Designing a minibinder for a Sporolactobacillus DUF1934 domain-containing protein

The target is a DUF1934 domain-containing protein from Sporolactobacillus: METHDAEIVFTSRIVSRQQPDANQITKSVLRGRIAEGAGSLYLIFSATVPEAGLVDYTIKLSGDGREALIRRKGAVPLRQPLFVGEPMRGTFEAPFGKLETEATALKINSSWDRETRSGTAGLVYEMMLQGEYVGRFRLDFRFTGMK

The starting minibinder has 94 residues: SKIVEKLEQDVFLVPFNSEEAIEKKVKKVVKKAGVPKKESKKTIKRLLKDIKKAKKKKAEFVTVGYEKYIDEDGEERVEIKAYAVNLFNEKEDN

All structures and outcomes here are computed predictions, and none has been tested by experiment.

1. What is your call on the binder mutations Asn17Ser/Leu87Trp: keep, cut, or indifferent? Indifferent; predicted binding is flat. Both positions lie in loops, and neither the starting design nor this variant can be placed reliably on the target, so there are no contacts to compare. The parent sequence, meaning the best design so far, remains the starting one.

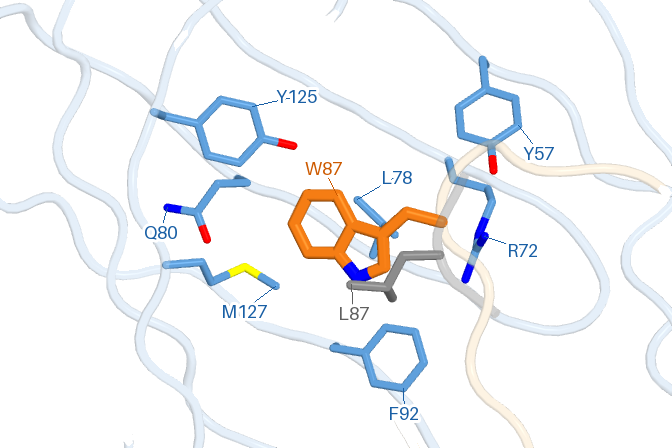
Leu87Trp near target Tyr57, Phe92 and Met127, with the old side chain in gray, the new one in orange and target residues in blue. In every panel, a dashed line is a polar contact in that particular model; the text goes by what most predictions agree on, which may be fewer bonds.

2. Judge the Asn17Asp/Glu79Val variant: does predicted binding to the target drop? No, it holds steady. In the binder's loop, Asp17 just grazes target Arg17 and Gln18, while Val79 in the third strand rests against target Phe96. Valine is a reasonable partner for an aromatic ring, but these contacts bring no evident advantage, and neither mutation is carried forward.

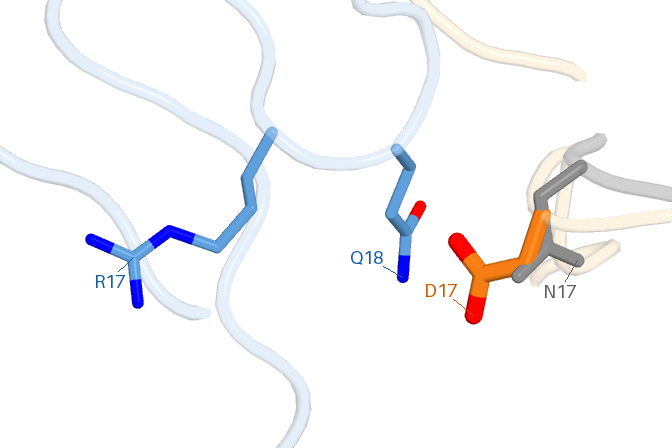
Asn17Asp beside target Arg17 and Gln18.

3. Is the Tyr66Asn variant predicted to be a stronger or weaker binder than the parent sequence? Weaker, so Tyr66 stays. With no dependable binding arrangement before or after, contacts cannot explain the result. One possibility is that the binder's second strand suffers, since asparagine generally suits a strand less well than tyrosine does.

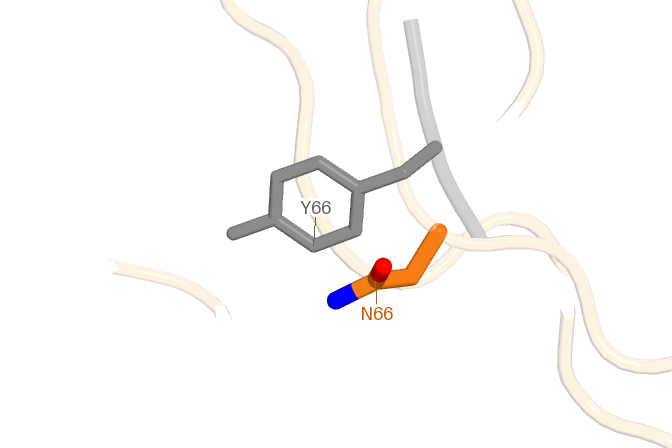
Tyr66Asn, with the old binder laid onto the new pose and no target residue close enough to draw.

4. True or false: the Tyr83Trp/Phe88Trp variant is expected to bind less tightly than the parent sequence. False; it is expected to bind far more tightly, and it becomes the parent sequence. The previously uncertain placement is now well defined. Binder Trp83, in the third strand, lies against target Ala94, Pro95 and Phe96. In the following loop, Trp88 nestles among target Phe10, Tyr57, Ile59, Ile70, Phe137 and Leu139 and hydrogen bonds to target Tyr125. A broad ring with a hydrogen bond donor seems well suited to this greasy pocket, although the gain belongs to the two mutations together.

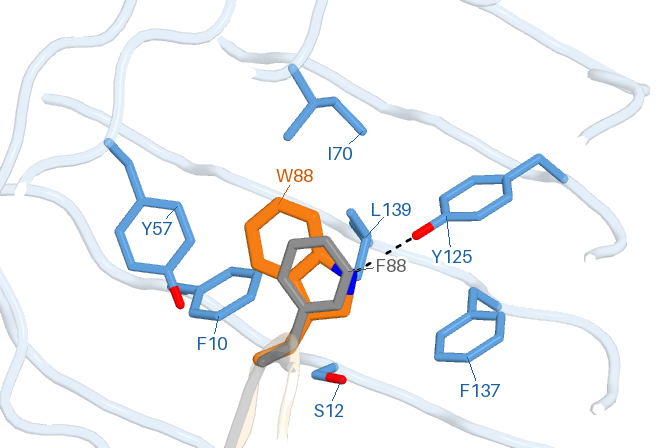
Phe88Trp among target Phe10, Tyr57, Ile70, Tyr125, Phe137 and Leu139.

5. Suppose Glu79Asp/Trp83Leu were present. Would the prediction be for a poorer binder? Yes, a poorer one, and the pair is dropped. Both mutations shrink side chains in the third strand. Asp79 loses the contact that Glu79 makes with target Phe96, and Leu83 keeps only Pro95 of the target patch under Trp83. Binder Asn86 also loses its hydrogen bonds to target Glu51. Reduced reach is a plausible cause, but either mutation could be responsible.

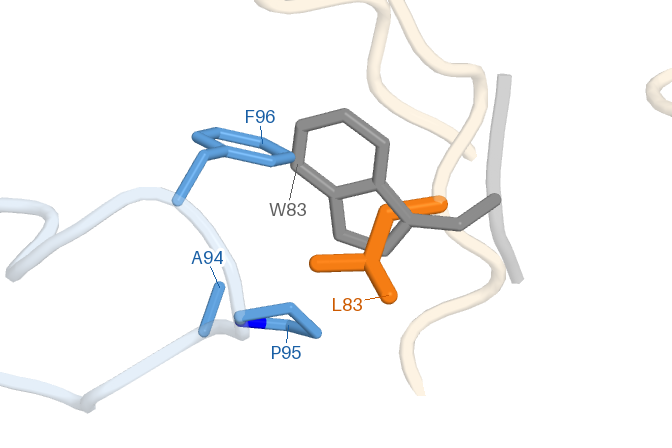
Trp83Leu beside target Ala94, Pro95 and Phe96.

6. Can you tell me whether the Phe16Asn variant is modelled to bind more tightly or more loosely than the parent sequence? More loosely, so Phe16 stays. Asn16 preserves this loop's packing and backbone hydrogen bond with target Gln19, but loses the backbone bond to target Gln18. Farther away, binder Lys91 comes off target Thr48 and Pro50. Since asparagine can make the same backbone bonds, the ring may matter indirectly, by positioning the loop.

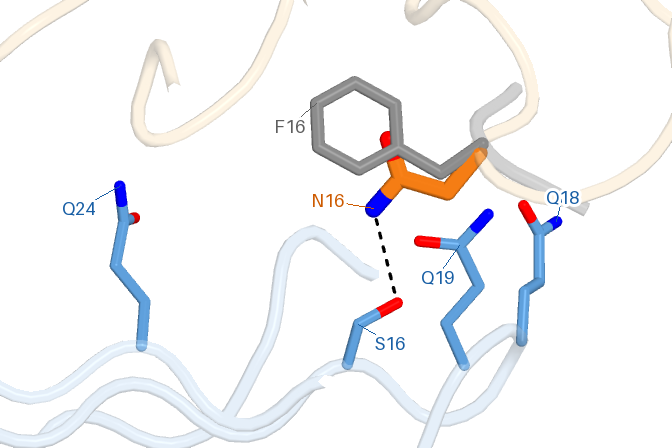
Phe16Asn near target Ser16, Gln18, Gln19 and Gln24.

7. Give me a call on Leu13Met: keep, cut, or indifferent? Cut; predicted binding worsens. In the binder's first strand, Leu13 touches target Glu132 and Val134 and makes a backbone hydrogen bond to that glutamate. Met13 retains target Val134 and picks up target Leu129, but gives up the glutamate entirely. Branched leucine may hold the strand in place better than flexible methionine.

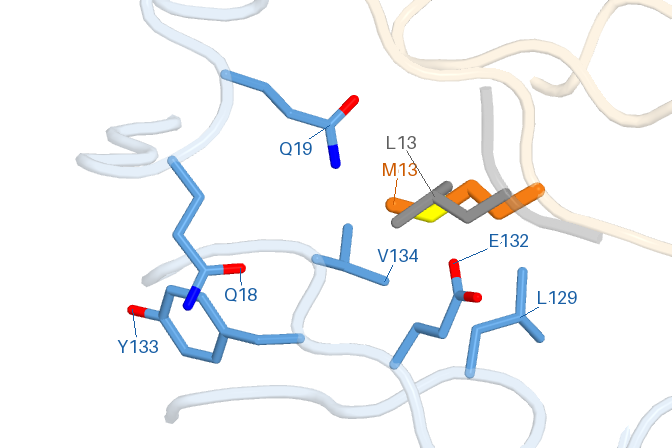
Leu13Met near target Leu129, Glu132 and Val134.

8. Consider the Phe16Thr/Thr63Gln variant: does computed binding drop? Yes, it drops steeply, and the pair is discarded. In the parent sequence, loop residue Phe16 engages target Gln18 and Gln19, while Thr63 in the second strand only brushes target Leu129. The variant has no trustworthy placement at all, so its contacts cannot show which mutation does the damage.

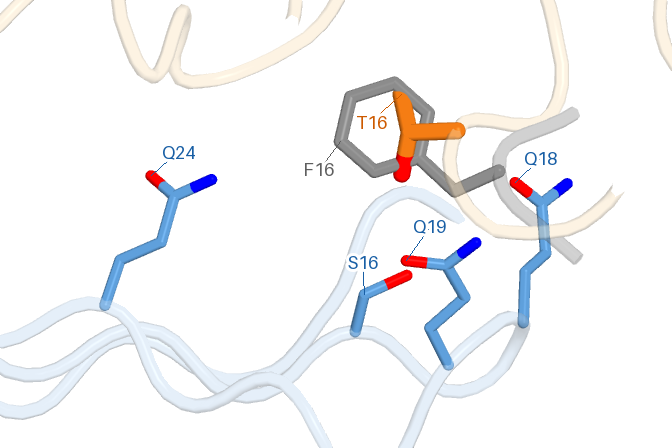
Phe16Thr near target Gln18 and Gln19, with the variant laid onto the earlier design's pose.

9. Should we expect Phe16Val/Glu60Asn to give a stronger or weaker binder than the parent sequence? Weaker in the prediction, so neither mutation is kept. Val16 touches target Arg17 and Gln18 but lacks the backbone hydrogen bonds of Phe16. In the second strand, Asn60 trades packing against target Ile14 for a backbone bond to target Ser16. The salt bridge from binder Lys25 to target Glu132 also disappears, while one forms from binder Lys57 to target Glu51. The new contacts apparently fail to repay the losses.

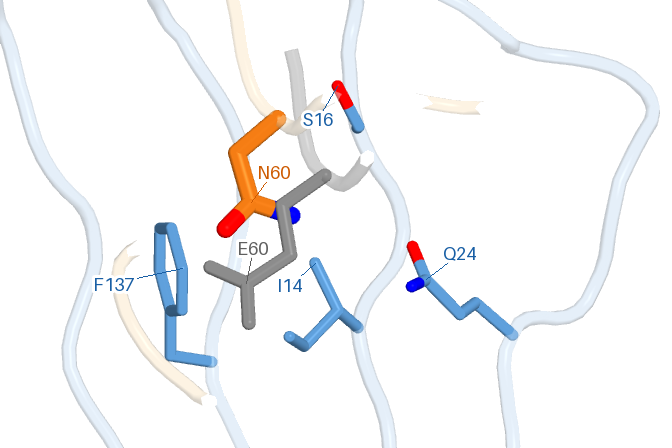
Glu60Asn near target Ile14, Ser16, Gln24 and Phe137.

10. True or false: the Leu87Phe/Glu90Tyr variant is predicted to bind less tightly than the parent sequence. False; predicted binding tightens, and both loop mutations are carried forward. Phe87 keeps the backbone hydrogen bonds to target Tyr57 and Arg72 and the contact with target Met127, while exchanging target Phe137 for Leu78 and Phe92. Tyr90 gives up a hydrogen bond to target Ser28 for one to Tyr57, and extends its packing from target Ala47 to Phe10, Leu30, Phe45 and Tyr57. Aromatic rings probably cover this largely nonpolar surface better, though neither mutation is tested alone.

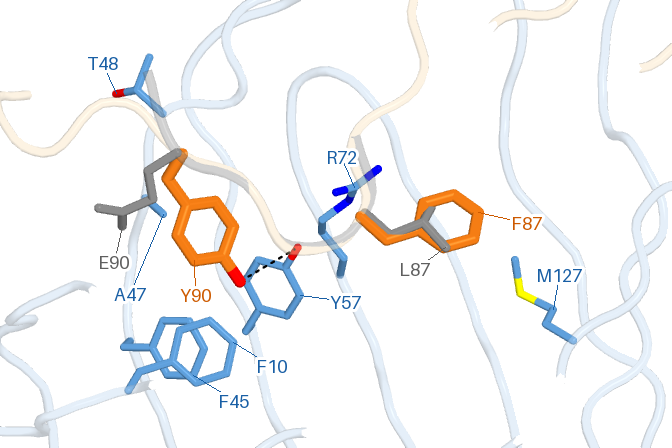
Leu87Phe/Glu90Tyr among target Phe10, Phe45, Ala47, Tyr57, Arg72 and Met127.

11. Suppose Pro15Leu were added. Would the binder be predicted to become a poorer one? No, a better one, and this variant becomes the parent sequence. Pro15 scarcely reaches target Gln19, whereas Leu15 settles against target Gln19, Glu132 and Val134. Nearby, binder Val11 and Leu13 gain backbone hydrogen bonds to target Gln130. Leucine offers more reach and a less constrained loop backbone, which may outweigh binder Trp83 slipping off target Ala94 and Phe96.

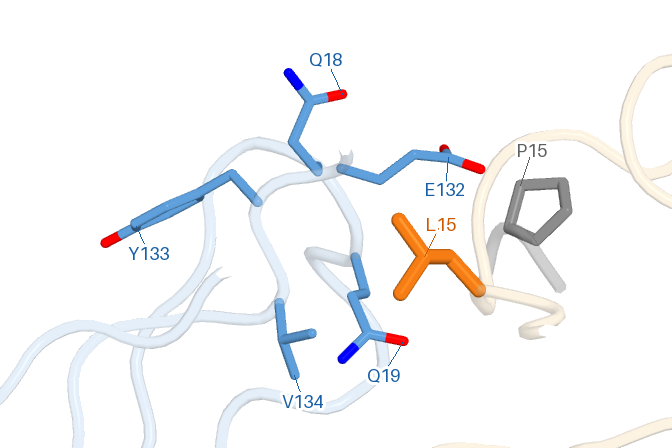
Pro15Leu near target Gln19, Glu132 and Val134.

12. Would you say the Phe12Tyr/Leu15Phe variant is modelled to bind more tightly or more loosely than the parent sequence? More loosely, so it is set aside. In the first strand, Tyr12 loses the faint contact of Phe12 with target Gln130. Phe15 keeps target Val134 but exchanges target Gln19 and Glu132 for Gln18, and binder Val11 loses its backbone bond to target Gln130. Either the added hydroxyl or the bulkier residue at position 15 could be disturbing this segment.

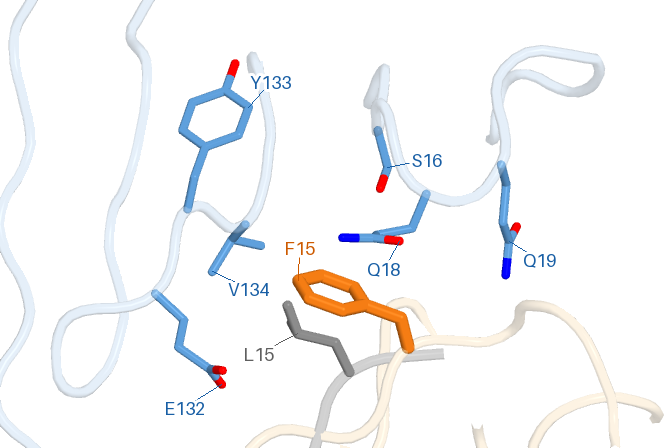
Leu15Phe near target Gln18, Gln19, Glu132 and Val134.

13. What is your call on Glu60Trp/Gly65Val: keep, cut, or indifferent? Cut; predicted binding worsens greatly. Both mutations add bulk to the second strand. Trp60 keeps target Ile14 and reaches Phe137, and Val65 presses on target Phe96, which glycine only skims. However, the backbone hydrogen bonds from binder positions 60 and 11 to target Gln19 and Gln130, respectively, vanish. Extra local packing may come at the expense of the wider fit.

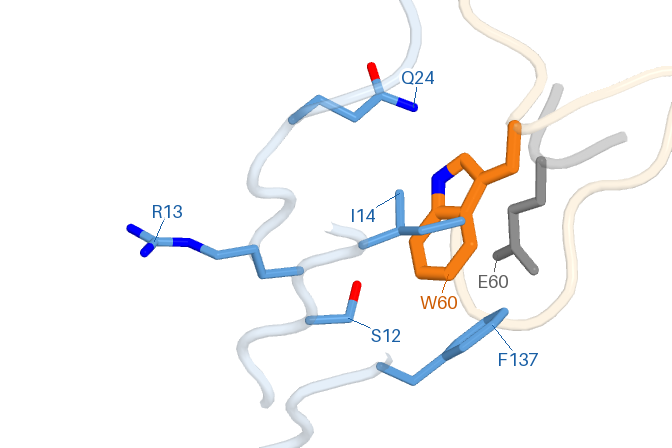
Glu60Trp near target Ile14, Gln24 and Phe137.

14. Judge the Glu79Leu variant: does modelled binding drop? No, it stays about level, and the parent sequence is unchanged. Leucine leans on target Phe96 just as glutamate does, suggesting that this third-strand position has no need of a charge. Making the contact more hydrophobic brings no clear reward either.

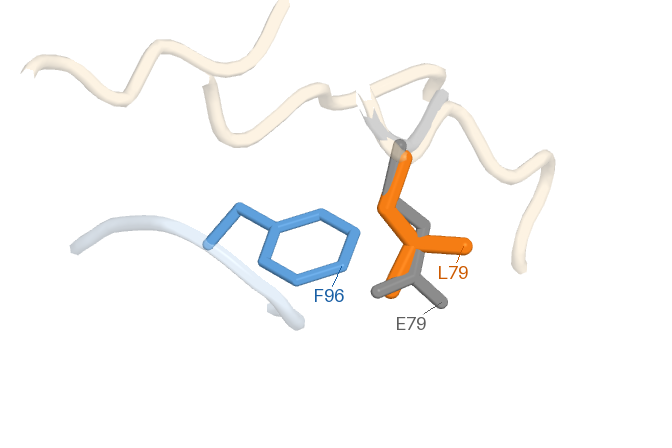
Glu79Leu beside target Phe96.

15. Is the Glu60Ser variant a stronger or weaker predicted binder than the parent sequence? Much weaker, so Glu60 stays. Glutamate packs against target Ile14 and makes a backbone hydrogen bond to target Gln19, whereas serine makes only glancing contact with target Ile14, Ala22 and Gln24. Binder Phe61 also loses target Phe92. Since the variants carrying asparagine and tryptophan also fare badly, size alone seems insufficient, and glutamate's particular shape and charge may help seat the strand.

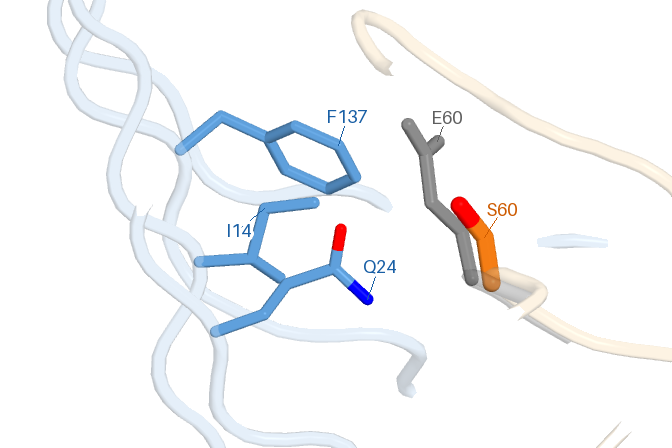
Glu60Ser near target Ile14, Gln24 and Phe137.

16. True or false: the Phe12Leu variant is expected to bind less tightly than the parent sequence. True, by a wide predicted margin, and Phe12 is retained. Phe12 hardly meets target Gln130 and Leu12 has no persistent target contact, so direct contacts explain little. The binder shifts, however, and its Val11 loses target Gly97, Leu99 and Gln130. Phenylalanine may support the first strand from within the binder, a role that the earlier tyrosine might also fill imperfectly.

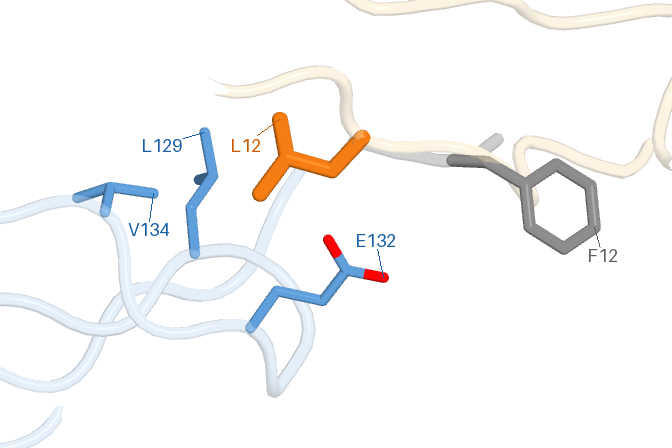
Phe12Leu near target Leu129, Glu132 and Val134, with the old binder laid onto the new pose.

17. Suppose Asn89Tyr/Tyr90Phe were present. Would we predict a poorer binder? No, one about as good as before, so the parent sequence stands. In this binder loop, Tyr89 keeps the contact with target Thr26 and adds target Pro50. Phe90 meets the same target residues as Tyr90: Phe10, Leu30, Phe45, Ala47, Val49 and Tyr57. The ring therefore seems more important than its hydroxyl, although the two mutations could offset each other.

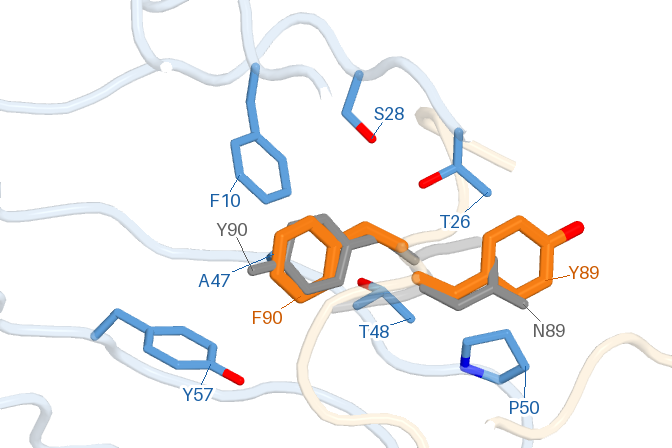
Asn89Tyr/Tyr90Phe among target Phe10, Thr26, Ala47, Pro50 and Tyr57.

18. Can you tell me whether the Phe61Met variant is predicted to bind more tightly or more loosely than the parent sequence? Far more loosely, and it is rejected. From the second strand, Phe61 spans target Phe92, Met127 and Val134. Met61 touches only target Leu129 and Val134, and the binder moves, breaking the backbone bond from its Val11 to target Gln130. A flat, rigid ring appears to brace this surface in a way that a flexible hydrophobic chain does not.

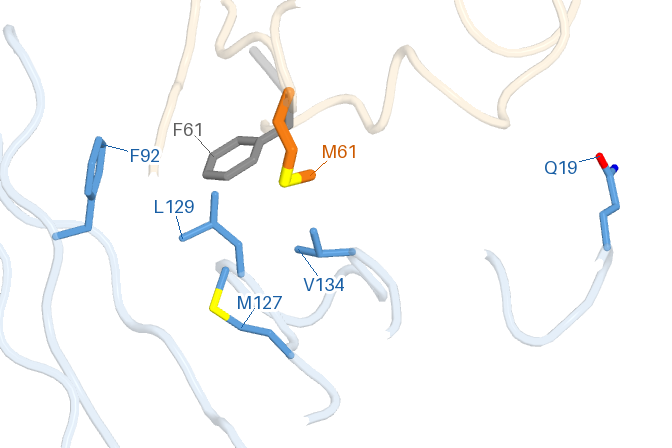
Phe61Met near target Phe92, Met127, Leu129 and Val134.

The best design overall carries Pro15Leu/Tyr83Trp/Leu87Phe/Phe88Trp/Glu90Tyr. It has a confidently modelled interface and is predicted to bind far better than the starting design.

Its sequence is: SKIVEKLEQDVFLVLFNSEEAIEKKVKKVVKKAGVPKKESKKTIKRLLKDIKKAKKKKAEFVTVGYEKYIDEDGEERVEIKAWAVNFWNYKEDN

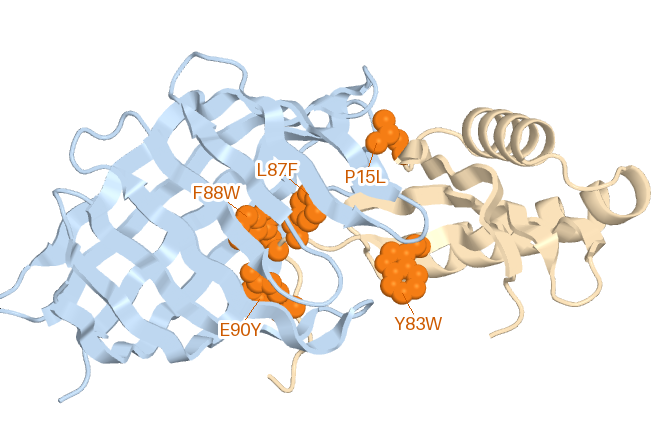
The whole final complex, with the target in pale blue, the binder in pale orange and side chains that differ from the start as orange spheres.

For this target, the predictions favor an aromatic binder loop spread over a broad hydrophobic surface. Tryptophan at position 88 fills the pocket around target Ile59, Ile70 and Leu139 and hydrogen bonds to target Tyr125. Phenylalanine at 87 covers target Leu78, Phe92 and Met127, and tyrosine or phenylalanine at 90 covers target Phe10, Leu30 and Phe45. Tryptophan at 83 adds contact with target Pro95. These residues enter in pairs, so their individual contributions remain uncertain.

Elsewhere on the binder, the predictions favor leucine at 13 and 15, alongside backbone hydrogen bonds to target Gln130, with glutamate at 60 against target Ile14 and phenylalanine at 61 against target Phe92, Met127 and Val134. Binder Phe12 and Phe16 are worth preserving despite their limited direct packing, while positions 79 and 89 appear more tolerant. The changes to avoid are methionine at 13 or 61, loss of the ring at 12 or 16, a small side chain at 60, and added bulk in the second strand that costs backbone hydrogen bonds to the target.